The target was the putative Se/S carrier protein-like domain-containing protein of Porphyromonas macacae.

Target sequence: MFSTTDRLYCLFPTTREFIRGMKAASGAGLKHRVISVPTRISHECGMCLEFAPELKEELQKLLIQEDISFEIAK

Starting nanobody, numbered sequentially: EVQLVESGGRLVRTGGSLRLSCAASGSTFSRFRFGWFRQAPGKEREVVALIDKDGDETWHADFVKGRFTISRDNAKNTVYLQMNSLKPEDTAVYYCAARDEELGKEYWGQGTQVTVSS

Computed backbone of the complex, before any changes:
């Protein structure tokens, strides 16, 4: 169970990594949303995964296993 | 600079098919990642599909999974969205967007209206 008011964002260096990350998260059944990176994090127009903090460790483990580069932001 | 022009949007019946095109002019097409986005009146713009600069990786949103397919033809500097099994919920203005990942710049088309009737 996660809080609807407490979200984390997974950022990727390229669209290729982002697509691979999205596919990995979906394939593992990890609940997430695909959204534009919040402007407070980056002024660039880009996409990221928004997810509940409870999923952080599982998502990081998955992305590392798949050799996908990422950063987590609040 | 890059200019993007969407075309192919029109009125179609539920269950119908439609192919959208996005013609890119100007800069090097092969350097850009492309996406299709849509926005219905009073709703936020949402990502429909993405294709990386090499064309090796594509992604489609769950709400269009199995019905829509993004593709690119680098020889024609064109990106496509094949839309099958259309539903009234697909009614929106569809936008093509290109992103130069080295510069972090995005370019947007003017949009093309897709209307799906019952």
């Amino acid at each position: 169970m996660f809080s609807t008011t407490d979200r984390l964002y997974c950022l990727f260096p390229t669209t290729r990594e982002f697509i691979r990350g999205m596919k990995a998260a979906s394939g593992a059944g990890l609940k997430h949303r695909v959204i534009s990176v919040p402007t407070r994090i980056s002024h660039e127009c880009g996409m990221c995964l928004e997810f509940a903090p409870e999923l952080k460790e599982e998502l990081q483990k998955l992305l590392i296993q798949e050799d996908i580069s990422f950063e987590i932001a609040k | 600079e890059v200019q993007l022009v969407e075309s192919g949007g029109r009125l179609v019946r539920t269950g119908g098919s439609l192919r959208l095109s996005c013609a890119a002019s100007g800069s090097t097409f092969s350097r850009f990642r492309f996406g299709w986005f849509r926005q219905a009146p009073g709703k936020e713009r949402e990502v429909v599909a993405l294709i990386d600069k090499d064309g090796d990786e594509t992604w489609h949103a769950d709400f269009v999974k199995g019905r829509f397919t993004i593709s690119r033809d680098n020889a024609k500097n064109t990106v496509y969205l094949q839309m099958n099994s259309l539903k009234p919920e697909d009614t929106a203005v569809y936008y093509c967007a290109a992103r130069d990942e080295e510069l972090g710049k995005e370019y947007w088309g003017q949009g093309t209206q897709v209307t799906v009737s019952s």

Every structure and effect reported here came from computational prediction, not measurement.

## Step 1

After R33N and E101D, the binder was predicted to bind far more tightly than the starting design. In CDR1, R33 had only rested against target T15, whereas N33 also hydrogen-bonded to it. In CDR3, D101 kept the glutamate's packing against target T14 and T15 and its hydrogen bonds to that T15's backbone and side chain. Shorter polar side chains probably fitted this spot better, though neither change was tested alone. This variant became the reference, the design on which further changes were made.

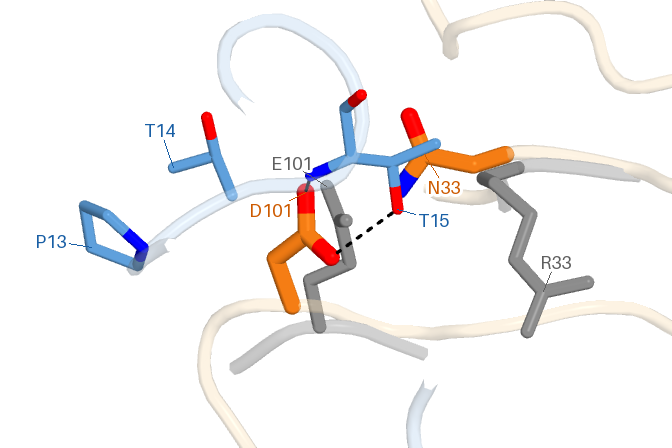
R33N and E101D near target P13, T14 and T15, with old side chains gray, new ones orange and target residues blue. Only one of the repeated predictions is pictured each time, with dashes for its possible hydrogen bonds; the text follows the consensus of the predictions, so the two can differ.

## Step 2

The W59M, D101E variant's affinity was estimated to be far below the reference's. W59 in CDR2 had covered hydrophobic target residues I19, M22 and V34. The variant could not be placed reliably, so either losing the broad ring or lengthening the acid beside target T15 might have been responsible. Both changes were dropped.

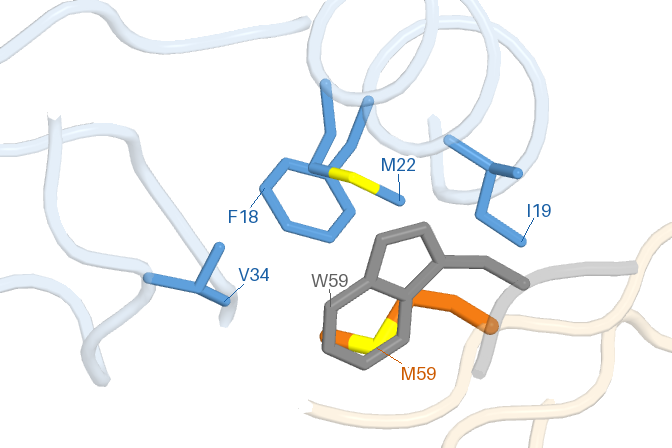
W59M beside target F18, I19, M22 and V34.

## Step 3

N33R with G104K produced much weaker predicted binding, and the reference stood. N33 had hydrogen-bonded to target T15, while G104 in CDR3 had only grazed target E44 and C45. No dependable complex emerged, although a penalty for restoring the bulky arginine would agree with step 1.

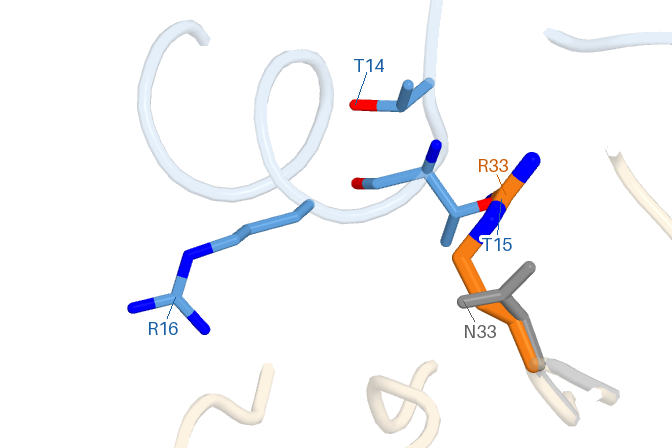
N33R, overlaid on the earlier design's pose, near target T14, T15 and R16.

## Step 4

For T58S and E106S, the affinity prediction came back about flat. Position 58 in CDR2 kept its hydrogen bond to target K23, made through the binder's backbone and so plausibly indifferent to the swap. In CDR3, S106 gave up most of the glutamate's packing against target C45. Neither change was kept.

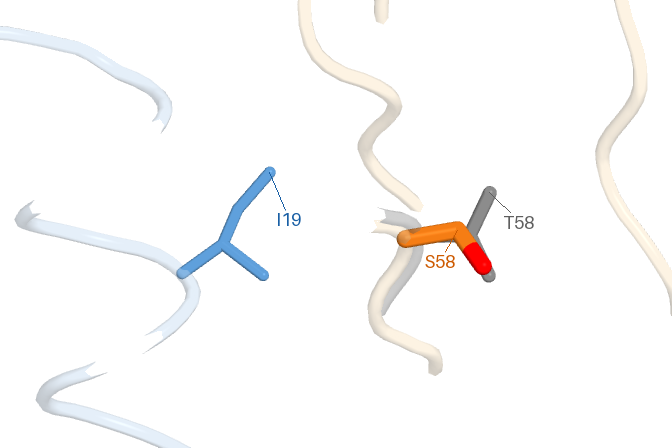
T58S near target I19.

## Step 5

With D54S, D56E, G104K and E106Y, predicted binding went up. K104 lay against target E44 and formed a salt bridge that glycine could not offer. In CDR2, E56 preserved the aspartate's salt bridge to target R16, which S54 now brushed. Y106 still leaned on target C45, while framework residues F37 and V47 lost contact with target M47 and V34, respectively. The new charge pair was a plausible contributor, but was not isolated. All four changes entered the reference.

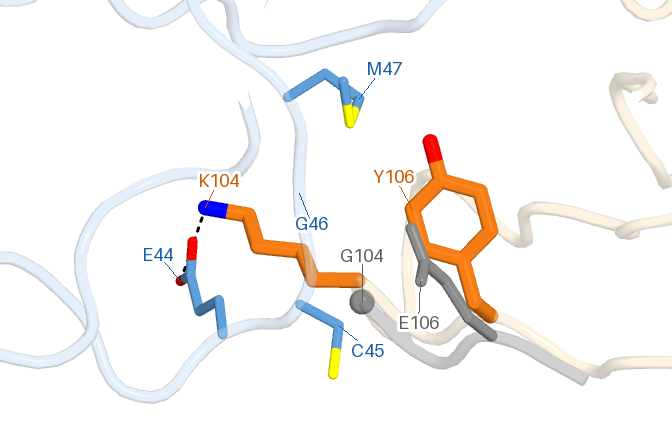
E106Y and G104K beside target E44, C45, G46 and M47.

## Step 6

L50N, D52Y, E57F and D101G greatly destabilized the modelled complex and were discarded. In CDR2, L50 had touched target F18 and I19, D52 had paired with target R16, and E57 with target R16 and K23. The variant's placement was uncertain, but removing three acids and a hydrophobic contact probably stripped away too much complementary chemistry.

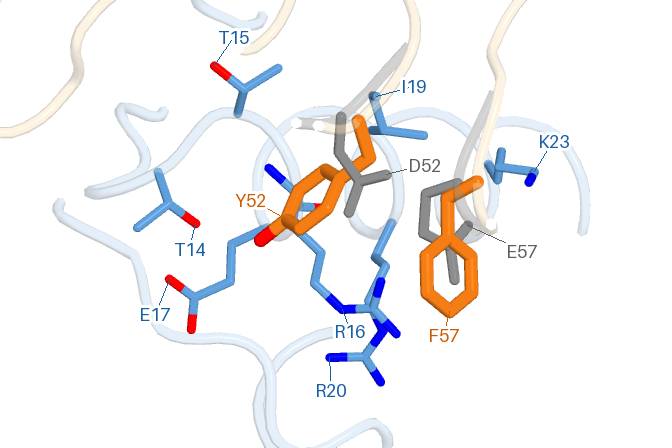
E57F and D52Y, overlaid on the earlier design's pose, near target R16, I19, R20 and K23.

## Step 7

After R99M and D101N, the binder was expected to bind far more loosely, and the reference stayed. R99 in CDR3 had hydrogen-bonded to the backbone of target C45, which methionine's side chain could not replicate. N101 kept aspartate's size but not its charge. Without a trustworthy structure, either loss remained a possible cause.

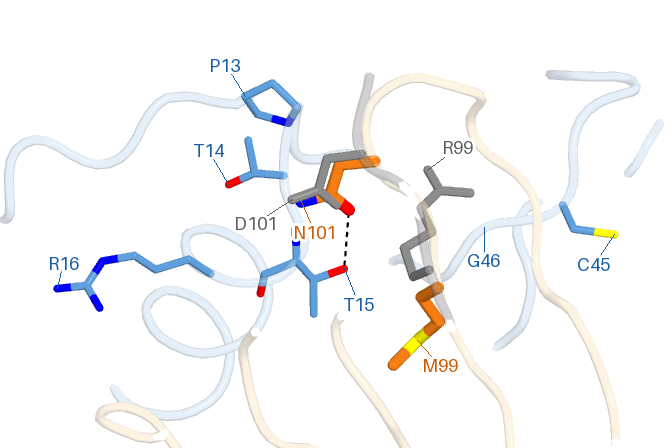
D101N and R99M near target T14, T15, C45 and G46.

## Step 8

Affinity with T58I, R99Y, D101S and Y106F was estimated to be far lower than the reference's. No binding orientation was well supported. As in step 7, the side chains bonding to target C45 and T15 had been replaced together, which may explain the similar result. Nothing was carried forward.

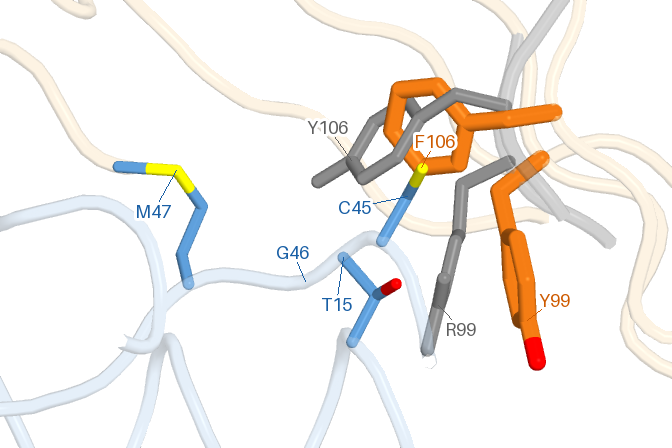
Y106F and R99Y, overlaid on the earlier design's pose, near target T15, C45, G46 and M47.

## Step 9

I51F, E57D, W59T and Y106M produced much weaker predicted binding and were rejected. The shorter D57 lost the salt bridges to target R16 and K23, and binder E56 also lost its bridge to that arginine. T59 still met target I19 and M22, and now K23, but offered less surface than tryptophan. Contacts at binder positions 51 and 106 persisted. New framework contacts with target V34, S36 and M47 apparently did not compensate.

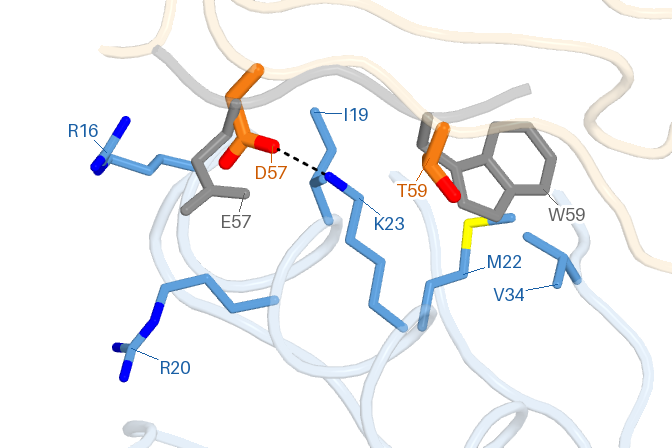
E57D and W59T near target R16, I19, M22 and K23.

## Step 10

For S54Q and Y106T, the affinity prediction came back higher. Where tyrosine had rested on target C45, T106 hydrogen-bonded to its backbone, and binder R99 gained a bond to the backbone of target E44. Q54, like serine, only skimmed target R16, with which binder E57 lost its salt bridge. The added bonds to the target loop plausibly outweighed that loss. This variant became the reference.

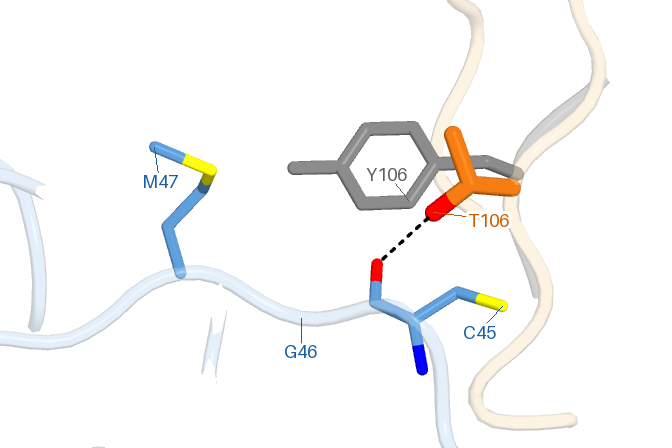
Y106T beside target C45, G46 and M47.

## Step 11

With E56Q and K104Y, predicted binding went down, so the reference held. Q56 traded a salt bridge to target R16 for a hydrogen bond, although binder E57 regained its own bridge there. Y104 lay against target E44 as lysine had, but without a positive charge. Poorer charge matching at either site may have been the cost.

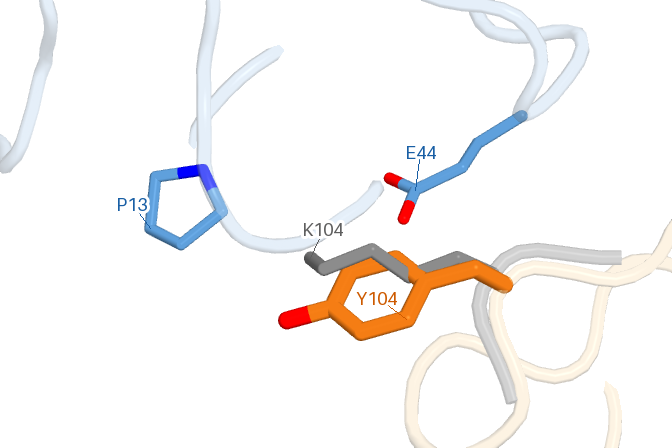
K104Y near target P13 and E44.

## Step 12

E56W, W59D, R99I and D101H strongly destabilized the computed complex and were dropped. The old side chains had engaged target R16, the I19/M22 patch, the E44/C45 backbone and T15, respectively. The new contacts could not be established, but aspartate seemed a poor match for a hydrophobic patch.

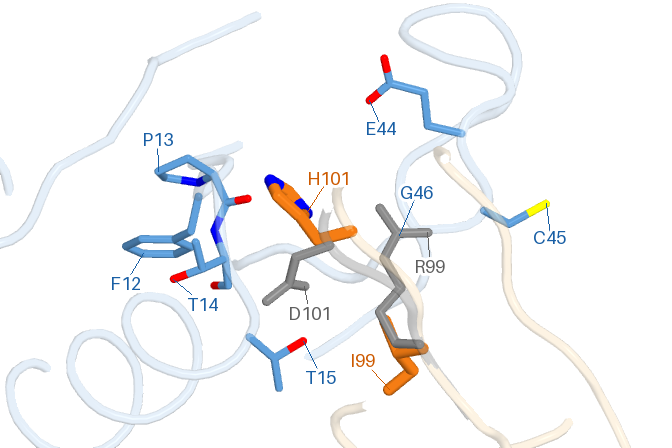
D101H and R99I, overlaid on the earlier design's pose, near target T14, T15, E44 and C45.

## Step 13

After E56M and D101E, the binder was predicted to bind far more loosely, and neither change was retained. Methionine removed a charge facing target R16, and glutamate lengthened the side chain that had bonded to target T15. The model settled on no reliable arrangement, echoing step 2, which shared D101E.

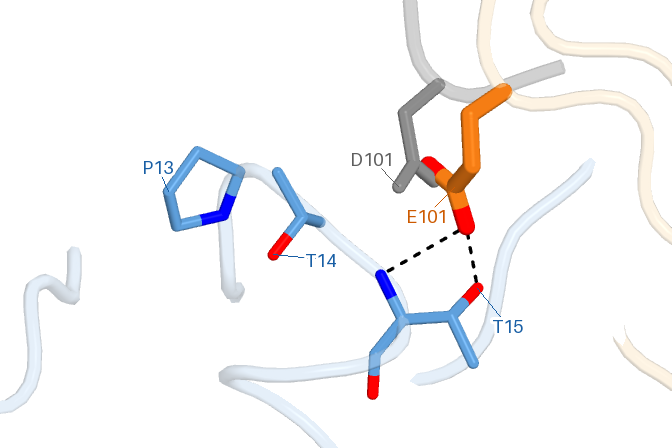
D101E near target P13, T14 and T15.

## Step 14

The R99K, K104G variant's affinity was estimated to be below the reference's, and it was set aside. K99 kept the charge but lost arginine's hydrogen bonds to the backbone of target E44 and C45, suggesting a role for the branched guanidinium group. G104 also gave up packing against target E44, so the cause remained ambiguous.

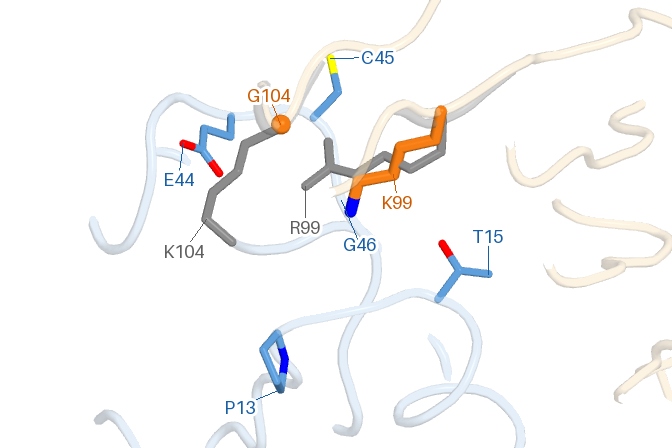
R99K and K104G near target T15, E44, C45 and G46.

## Step 15

N33D with T106Y produced much weaker modelled binding, leaving the reference in place. D33 kept asparagine's contacts with target T15, so any cost of its charge was not evident from them. Y106 lay against target C45 and G46 without threonine's hydrogen bond, and binder R99 lost its bond to target E44, undoing the contacts gained in step 10.

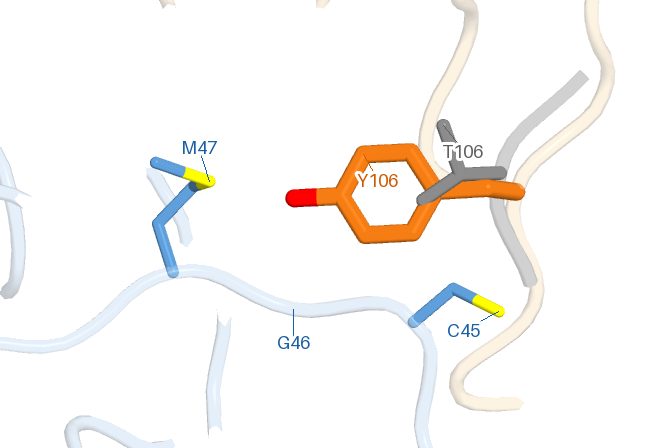
T106Y beside target C45, G46 and M47.

## Step 16

For N33R and D52E, the affinity prediction came back sharply lower, and both were discarded. Longer side chains replaced those bonded to target T15 and R16. Crowding was conceivable, as in step 3, but the structure was too uncertain to show it.

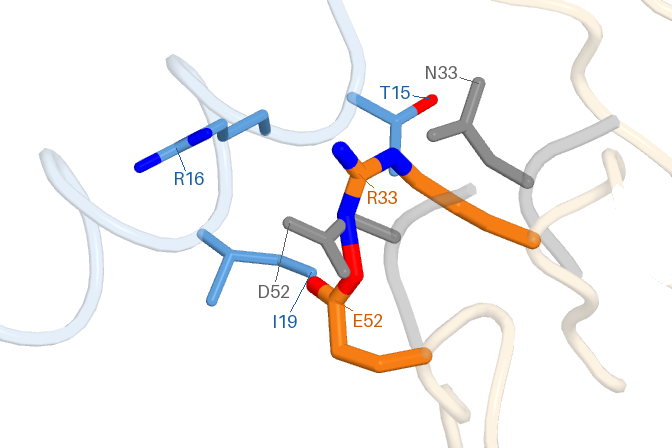
D52E and N33R near target T15, R16 and I19.

## Step 17

With E57Y and W59Y, predicted binding fell steeply, and the reference stood. Y57 kept its packing and hydrogen-bonded to target R16, but lost the salt bridge to target K23. Y59 covered target I19 and M22 with a smaller ring, and binder R99 lost its bond to target E44. Any of these differences could have contributed.

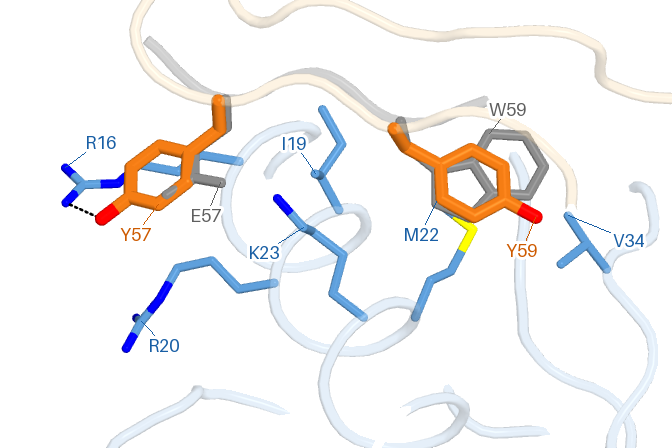
E57Y and W59Y near target R16, I19, M22 and K23.

## Step 18

D101E and T106E greatly destabilized the predicted complex and were not kept. The old residues had hydrogen-bonded to target T15 and C45, and the variant had no dependable placement. Position 106 had carried glutamate in the step 1 reference, so suspicion fell more on D101E.

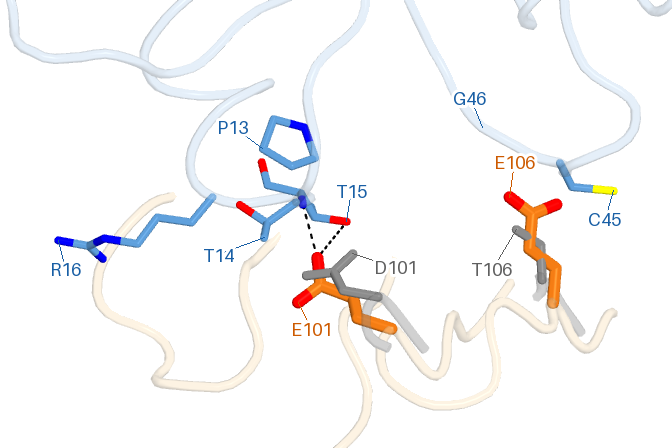
D101E and T106E near target T14, T15, C45 and G46.

## What the predictions favored

The best design came from step 10. It carried R33N, D54Q, D56E, E101D, G104K and E106T, had a confidently modelled interface, and was predicted to bind far more tightly than the start.

Final sequence: EVQLVESGGRLVRTGGSLRLSCAASGSTFSRFNFGWFRQAPGKEREVVALIDKQGEETWHADFVKGRFTISRDNAKNTVYLQMNSLKPEDTAVYYCAARDDELKKTYWGQGTQVTVSS

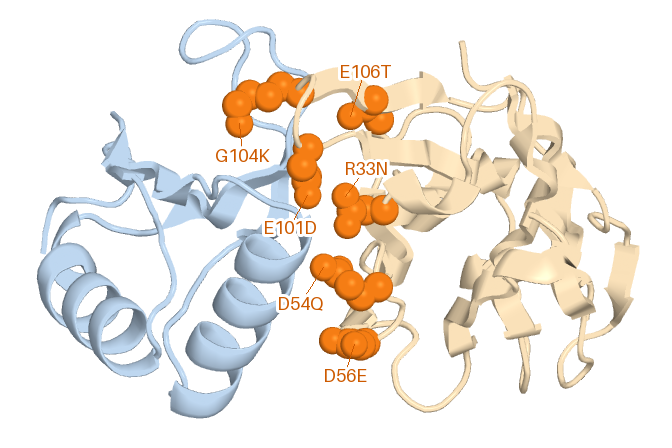
The whole final complex, with the target pale blue, the binder pale orange and side chains differing from the start as orange spheres.

Because changes always came in groups, single-position preferences remained inferences. Around target T14 and T15, the predictions favored short hydrogen-bonding side chains, binder N33 and D101. Along the target helix, they favored acids, with binder D52 and E56 facing target R16 and binder E57 facing target K23. Binder L50 and the broad W59 covered target F18, I19 and M22, while framework F37 and V47 again met the hydrophobic target V34/M47 surface in the final model. At the target's E44/C45 loop, the preference was for binder R99 and T106 to hydrogen-bond to the backbone, with a positive K104 alongside.

The predictions argued against lengthening binder positions 33 or 101, removing the CDR2 acids facing the helix, shrinking W59, or replacing R99, even with lysine.